# Designing a minibinder for an arginine-rich helical surface

An arginine stands out on the target, a DUF615 domain-containing protein from a Methylophilaceae bacterium. With its charged tip and long hydrocarbon stem, it meets both helices of the starting minibinder. Every structure here is computed, and each binding outcome is judged from those models rather than measured.

Target sequence: MDALQDLGVKLTELPHDKLAKLDLPERLLEAVKETKRITSNGALRRQRQYLGSLMREVETAPIIDQIKRWEGKHTEENAYFHQLERLRTRLLEDEHSLSAFLQDYPQADSQQLRTLIRNHHREMAANKPPKSSRELFRLLREITEPKAAQVELPEQD

Starting binder: QEFSLEELLEFYARAARYYEAYAAELASGEASEDDAEDLRELLQMVKNYMDDLESRIAEARRRQSQ

Here is the predicted structure of the unmutated complex.
């Protein structure tokens, strides 16, 4: 499979606003837009081959780098969400985790955190919606967001 | 980082319970506009997370069947 053809196909899968940000040469951009309108499998196959030929005429490294940055941001966002979810769970379920968290984030309001944890347990006992758990997640994101790439969790499972 | 299939399933079940609770809160119409916007953002994040977990669960099951 031609790597340049694969890249051309990837361009056709981008949303319009991202495609516009790539600053593609006019001929390539027009070909990508035309490909999005094709519904016939035979025509699509021929058009994808044409995209591959056009890709030979452009500098592809900046295109590849930008796509990787977008994909890396999505993966990073999922990883950050995972870390926050695990942190929240530890804070709600392990009574010793709050002191460890506060050592890493001494600026955090310990009384606010304790209140949310206590309210969560009250809500669970009363079979109420988990509003305190939602608020805790939001607070943890607020506390750690400026340092998201530098956040170090107390322990790793 | 590698999680066991059992761990992945637990993560997924927890995320699904939160997703359902947040979706119910949004659907109730009782949330303020600020809360509703927060809930929409959070639902999207939980959905993305659950999608990632589904992929990892499928992979873990394939490893067990080999």
């Amino acid at each position: 499979m031609d790597a340049l053809q694969d890249l051309g196909v990837k361009l056709t899968e981008l949303p319009h606003d991202k495609l516009a940000k790539l600053d593609l040469p006019e001929r390539l951009l027009e070909a990508v837009k035309e490909t999005k309108r094709i519904t016939s499998n035979g025509a699509l196959r021929r058009q994808r081959q044409y995209l591959g030929s056009l890709m030979r005429e452009v500098e592809t490294a900046p295109i590849i780098d930008q796509i990787k940055r977008w994909e890396g941001k999505h993966t990073e966002e999922n990883a950050y969400f995972h870390q926050l979810e695990r942190l929240r769970t530890r804070l709600l379920e392990d009574e010793h985790s709050l002191s460890a968290f506060l050592q890493d984030y001494p600026q955090a309001d310990s009384q606010q955190l304790r209140t949310l944890i206590r309210n969560h347990h009250r809500e669970m006992a009363a079979n109420k919606p988990p509003k305190s758990s939602r608020e805790l997640f939001r607070l943890l994101r607020e506390i750690t967001e400026p340092k998201a790439a530098q956040v170090e969790l107390p322990e790793q499972d | 980082q590698e999680f066991s299939l059992e761990e992945l399933l637990e993560f997924y079940a927890r995320a699904a319970r939160y997703y359902e609770a947040y979706a119910a809160e949004l659907a109730s119409g009782e949330a303020s506009e600020d809360d509703a916007e927060d809930l929409r953002e959070l639902l999207q994040m939980v959905k993305n997370y659950m999608d990632d977990l589904e992929s990892r669960i499928a992979e873990a099951r394939r490893r067990q069947s080999q």

That arginine is the target's Arg134, and the site also includes Arg88, Arg138, Arg141 and the rings of Phe81 and His82. All swaps are in the binder, and each design builds on the best design so far.

## Along the second helix

What happens with serine in place of Asn48 and asparagine in place of Tyr49? The predicted effect is strongly negative, and both swaps are dropped. Tyr49 lies against the target's Phe81 and His82 and hydrogen-bonds to the histidine, while Asn48 only grazes target His74 and Asn78. The variant cannot be placed reliably. Losing the ring is the likelier cause, though the swaps are not separated.

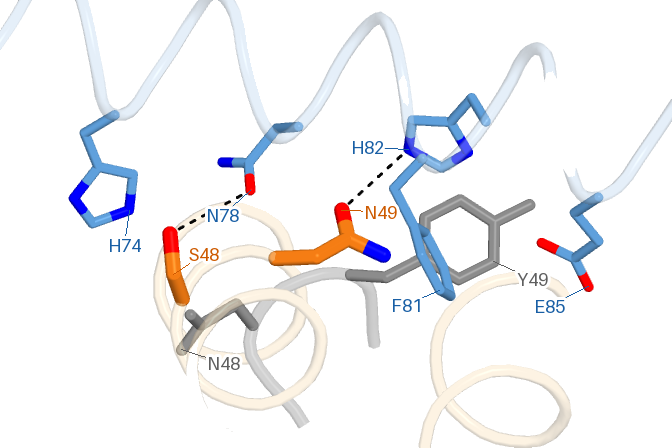
Asparagine in place of Tyr49 and serine in place of Asn48, with old side chains gray, new ones orange, and target His74, Asn78, Phe81 and His82 blue. These views use one predicted model apiece and draw its polar contacts as dashes; the text counts only contacts that most of the models share.

How does tyrosine in place of Asp35 fare? It is heavily disfavored by the calculation, so the starting design stays. Asp35 makes only glancing contact with target Arg134, yet the variant has no dependable binding position. That contact hardly explains the loss; perhaps this positive region suits a small acid better than a bulky ring.

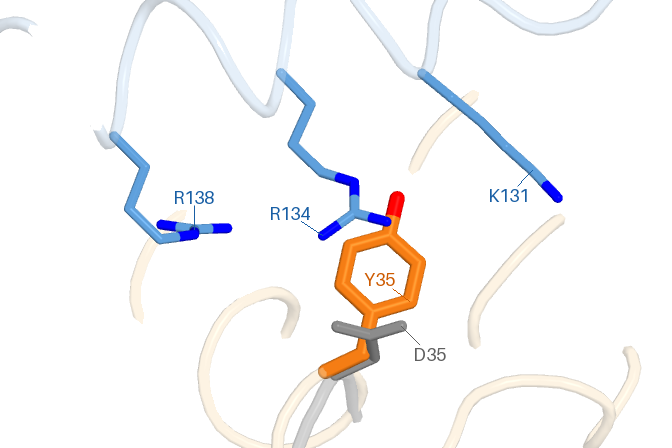
Tyrosine in place of Asp35, overlaid on the earlier pose beside target Lys131, Arg134 and Arg138.

## The face toward His82 and Arg88

What does tyrosine in place of Phe11 do? It is predicted to improve binding, giving a new best design so far. Either ring rests on target His82, and the added hydroxyl shows no hydrogen bond to the target. Elsewhere, binder Asp38 gains a salt bridge to target Arg134. A subtle shift in seating is possible, but the local contacts do not explain the gain.

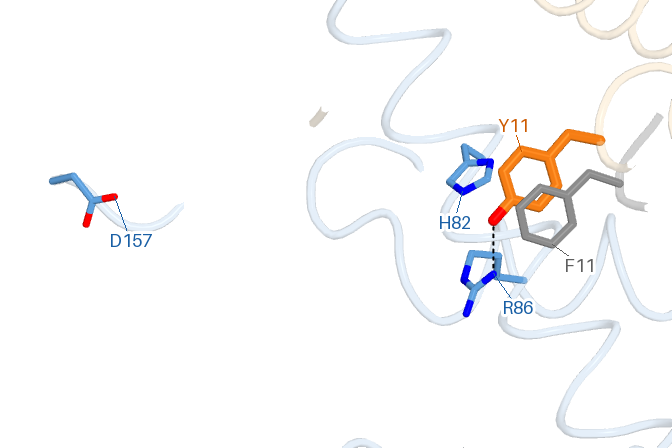
Tyrosine in place of Phe11, near target His82 and Arg86.

What follows from lysine in place of Tyr18? This design is predicted to bind far more weakly and is set aside. Tyr18 leans on target Arg88 and hydrogen-bonds to target Ser133. Lysine loses that bond and pairs with target Glu85, but brings its positive charge against Arg88. Repulsion plausibly outweighs the new salt bridge.

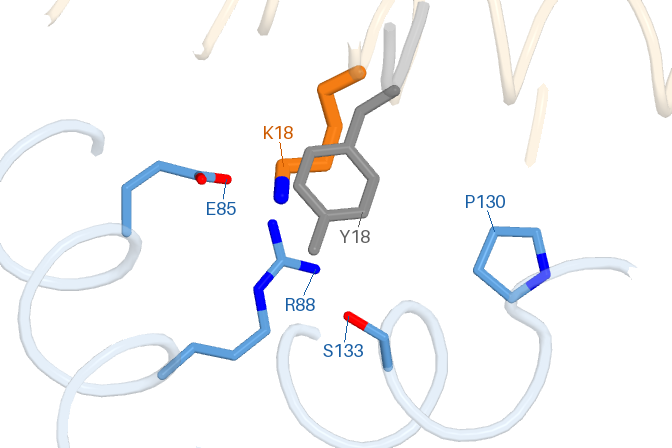
Lysine in place of Tyr18, among target Glu85, Arg88 and Ser133.

What about threonine in place of Tyr11 with leucine in place of Asp35? The pair is predicted to impair binding severely and is not kept. In the best design so far, Tyr11 touches target His82 and Asp35 forms a salt bridge with target Arg134. With both ring and charge gone, no trustworthy arrangement emerges. Either loss could be responsible.

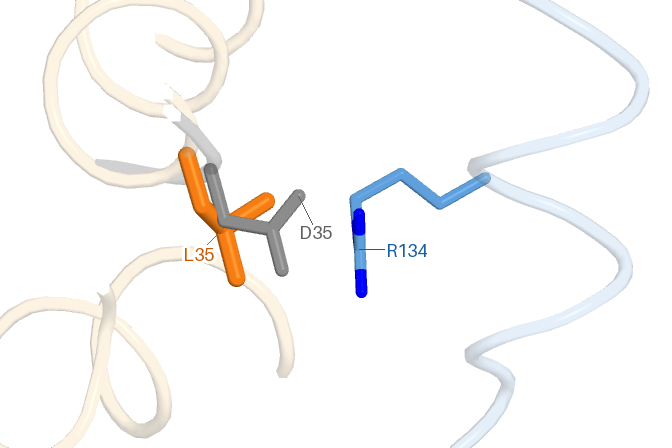
Leucine in place of Asp35, beside target Arg134.

## Between Arg88 and Arg134

How does phenylalanine in place of Tyr22 compare? The predicted effect is large and negative, so tyrosine stays. Both rings contact target Arg134, but only tyrosine has the hydroxyl that hydrogen-bonds to target Arg88. Binder Tyr18 also switches its hydrogen bond from target Ser133 to Arg88, apparently without making up the loss.

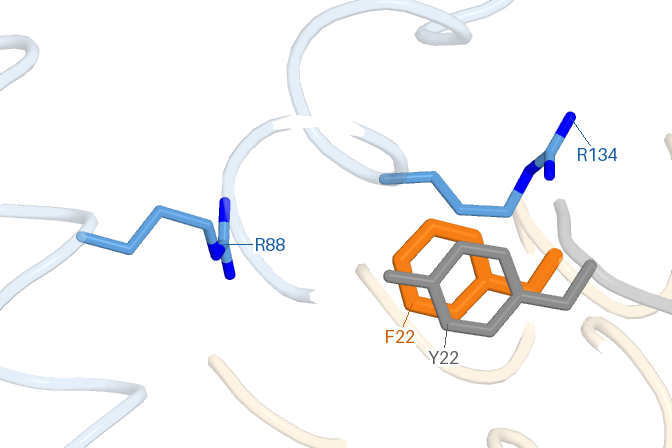
Phenylalanine in place of Tyr22, with target Arg88 and Arg134.

And phenylalanine in place of Tyr22 together with alanine in place of Glu25? This design is strongly disfavored by the calculation and is discarded. The bond to target Arg88 disappears again, and alanine gives up Glu25's contact with target Lys131 and salt bridge to Arg134. Binder Asp38 and Leu42 also lose contacts with Arg134, although Asp35 gains a bridge to target Arg138. Since phenylalanine alone is costly, alanine's share is unclear.

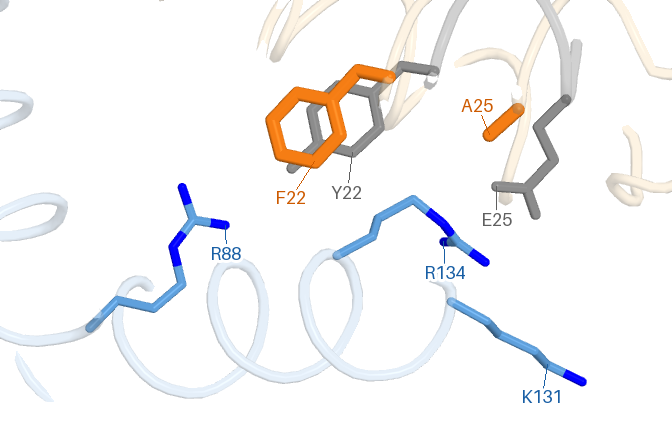
Phenylalanine in place of Tyr22 and alanine in place of Glu25, with target Arg88, Lys131 and Arg134.

## The target helix from His74 to Arg88

What comes of aspartate in place of Tyr18 and glutamine in place of Asn48? The design is predicted to bind more tightly, and both swaps carry forward. Asp18 trades tyrosine's contacts for a salt bridge with target Arg88, despite the like charge of target Glu85 nearby. Glutamine, one carbon longer than asparagine, settles against target His74 and hydrogen-bonds to Glu77 and Asn78. Target Arg86 also gains contact with binder Tyr11, while lying near the positive binder Arg14. Both swaps look chemically useful, but neither can be credited alone.

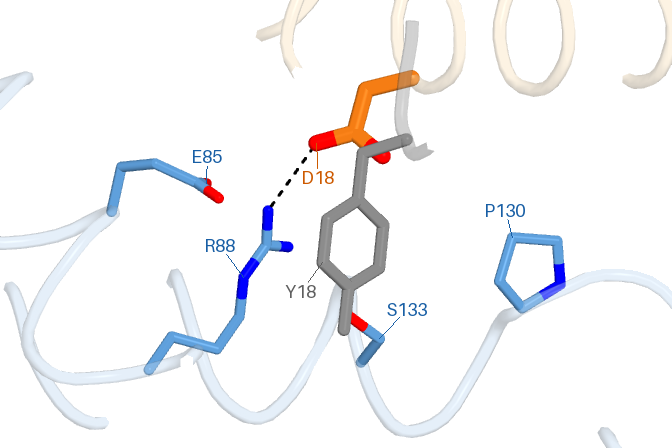
Aspartate in place of Tyr18, among target Glu85, Arg88 and Ser133.

Where do methionine in place of Tyr11 and asparagine in place of Gln48 lead? They are predicted to impair binding greatly, and neither is retained. The model finds no reliable placement without Tyr11's ring against target His82 and Arg86 and Gln48's reach toward target His74, Glu77 and Asn78. A flexible chain may replace a flat ring poorly, the shorter amide may fall short, or both.

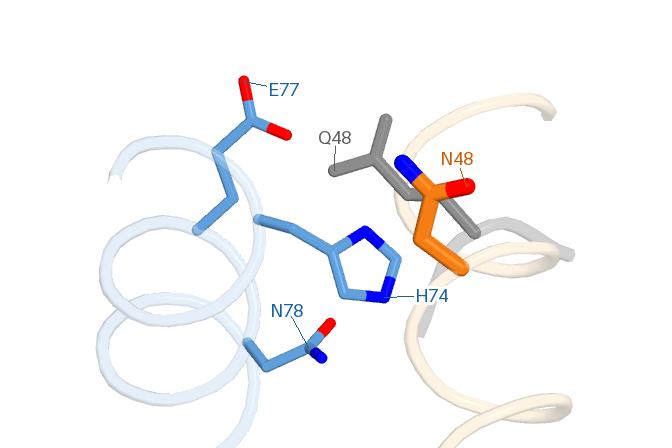
Asparagine in place of Gln48, near target His74, Glu77 and Asn78.

## Around Pro130 and Arg138

What is the effect of tyrosine in place of Ala21 and valine in place of Arg62? Predicted binding is essentially unchanged, and the best design so far stands. Tyrosine touches target Pro130 as alanine does, and neither residue at binder position 62 holds a lasting target contact. Binder Asp35 gains a salt bridge to target Arg138, with no evident net benefit.

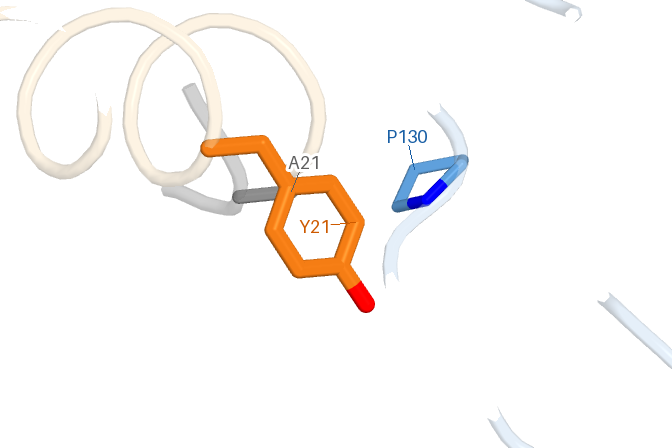
Tyrosine in place of Ala21, beside target Pro130.

How do lysine in place of Glu20 and phenylalanine in place of Asp38 fare? They are favored by the calculation, and both join the best design so far. Position 20 has no stable target contact before or after. Phe38 exchanges a salt bridge with target Arg138 for packing against both Arg134 and Arg138, while binder Asp34 takes over the bridge. Meanwhile, binder Met45 loses contact with target Arg141, and Asp35 sits near the like charge of target Glu135. Aromatic rings pack well against arginine, making Phe38 the likelier contributor, though it is not tested alone.

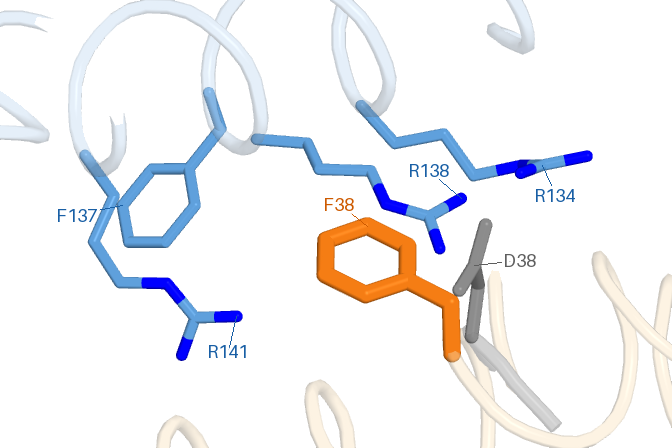
Phenylalanine in place of Asp38, with target Arg134, Phe137, Arg138 and Arg141.

## Across the site from Phe81 to Arg134

What happens with aspartate in place of Tyr22 and methionine in place of Tyr49? The predicted effect is sharply negative, so both tyrosines remain. Tyr22 links target Arg88 and Arg134, and Tyr49 engages target Phe81 and His82. The variant's position is uncertain, perhaps because it loses ring packing and a hydroxyl in separate parts of the site at once.

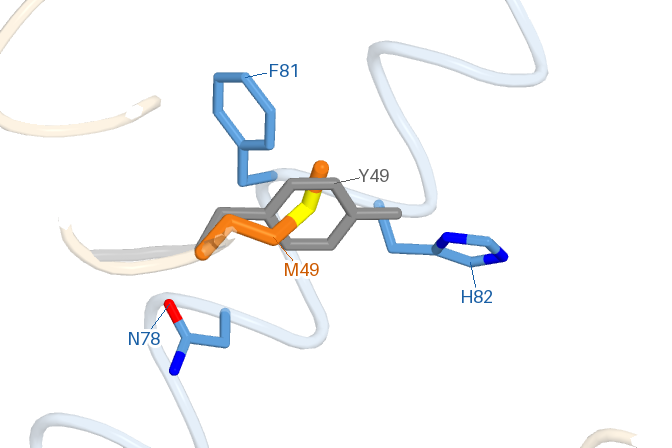
Methionine in place of Tyr49, overlaid on the earlier pose near target Asn78, Phe81 and His82.

What does phenylalanine in place of Tyr22 do in the current background? The design is predicted to bind much more weakly and is dropped. The ring touches target Pro130 as well as Arg134, but cannot hydrogen-bond to Arg88. Binder Glu25 and Asp52 gain packing on target Arg134 and Asn78 respectively, while Asp34 loses its bridge to target Arg138. Extra packing seems no substitute for the hydroxyl.

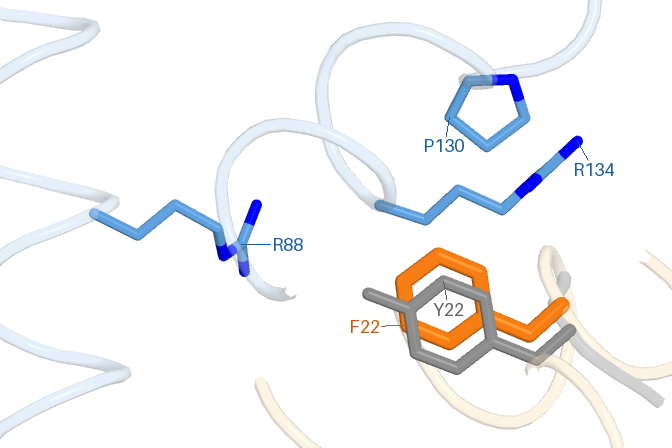
Phenylalanine in place of Tyr22, with target Arg88, Pro130 and Arg134.

## The target stretch from Pro130 to Arg138

What about serine in place of Ala21 with leucine in place of Glu25? The combination is strongly disfavored by the calculation and goes no further. Serine only skims target Pro130, where alanine sits snugly. Leucine merely brushes target Arg134 and cannot form glutamate's salt bridge. Lost charge pairing, looser packing or both may account for the result.

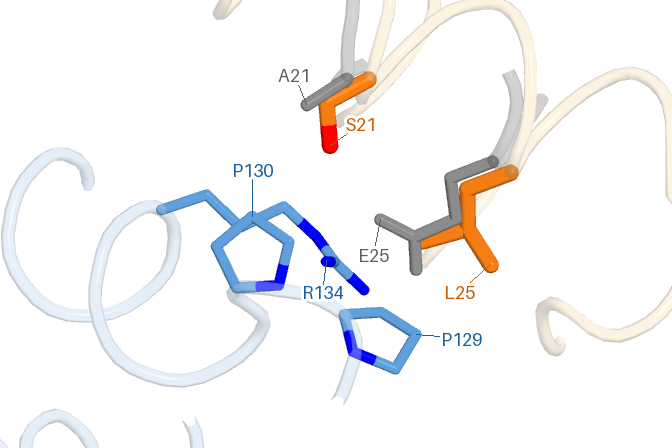
Leucine in place of Glu25 and serine in place of Ala21, near target Pro129, Pro130 and Arg134.

How does asparagine in place of Asp34 compare? The predicted effect is about neutral, and aspartate stays. The salt bridge to target Arg138 fades to a faint contact, while binder Asp52 gains packing against target Asn78. This bridge appears dispensable, possibly because Phe38 also engages that arginine.

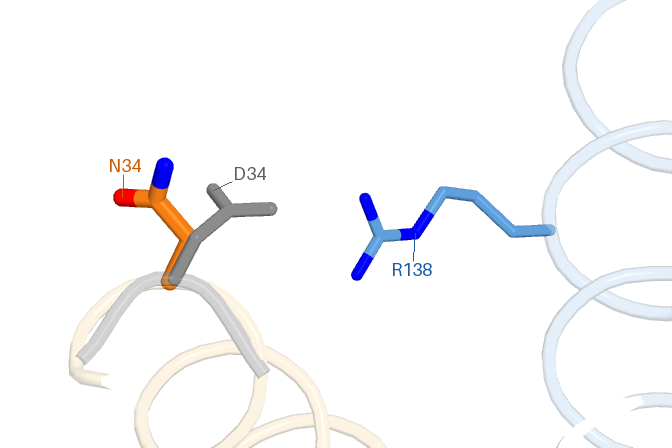
Asparagine in place of Asp34, beside target Arg138.

What follows from aspartate in place of Glu25 and isoleucine in place of Leu42? Together they are predicted to impair binding, and neither is adopted. The shorter acid keeps its salt bridge to target Arg134. Isoleucine retains leucine's contact with target Phe137 but loses Arg134, and binder Met45 gains contact with Phe137. Branching nearer the backbone may fit less well, though the shorter acid could also contribute.

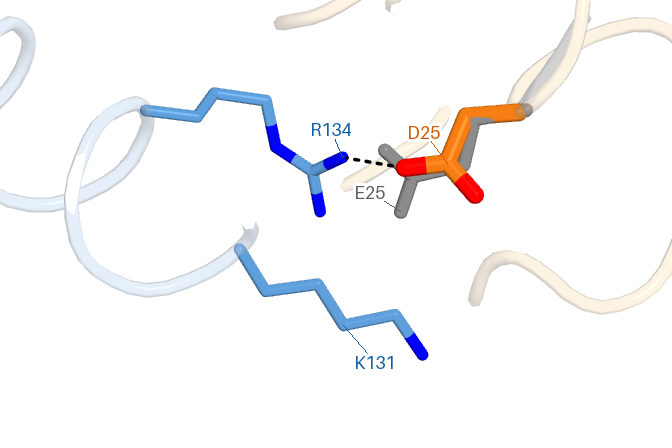
Aspartate in place of Glu25, with the old binder overlaid on the new pose near target Lys131 and Arg134.

## The whole interface

The best design overall carries Tyr11, Asp18, Lys20, Phe38 and Gln48, and is predicted to bind far more tightly than the start, with a confidently modelled interface.

Final binder: QEFSLEELLEYYARAARDYKAYAAELASGEASEDDAEFLRELLQMVKQYMDDLESRIAEARRRQSQ

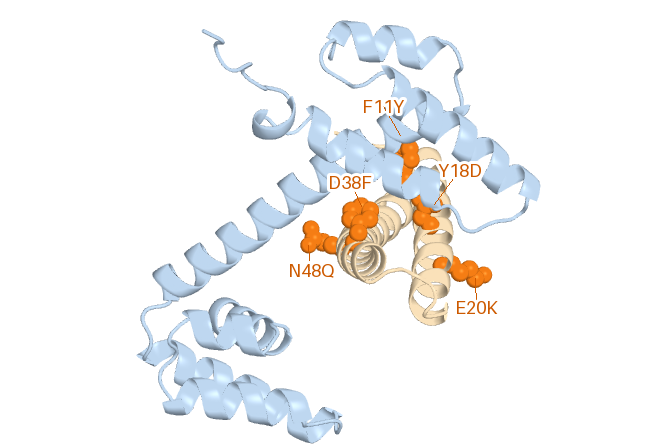
The final complex, with the target pale blue, the binder pale orange and side chains that differ from the start as orange spheres.

The predictions favor a binder that meets the target's arginines with both charge and packing. The clearest preference is tyrosine at binder position 22, with its ring on target Arg134 and its hydroxyl bonded to Arg88. Acids at 25 and 35, leucine at 42 and phenylalanine at 38 surround Arg134, while aspartate at 18 pairs with Arg88. Near target Phe81 and His82, the models favor tyrosines at 11 and 49, with glutamine at 48 reaching the neighboring polar residues. Several of these preferences rest on paired swaps, and the contacts of binder Phe3, Arg14, Leu39, Glu41, Met45 and Val46 remain untested.

Tyrosine at 21, asparagine at 34 and valine at 62 appear tolerated. The predictions argue against lysine at 18, tyrosine at 35 and removing the hydroxyl at 22. Less conclusively, they also argue against giving up the acid at 25 or the rings at 11 and 49.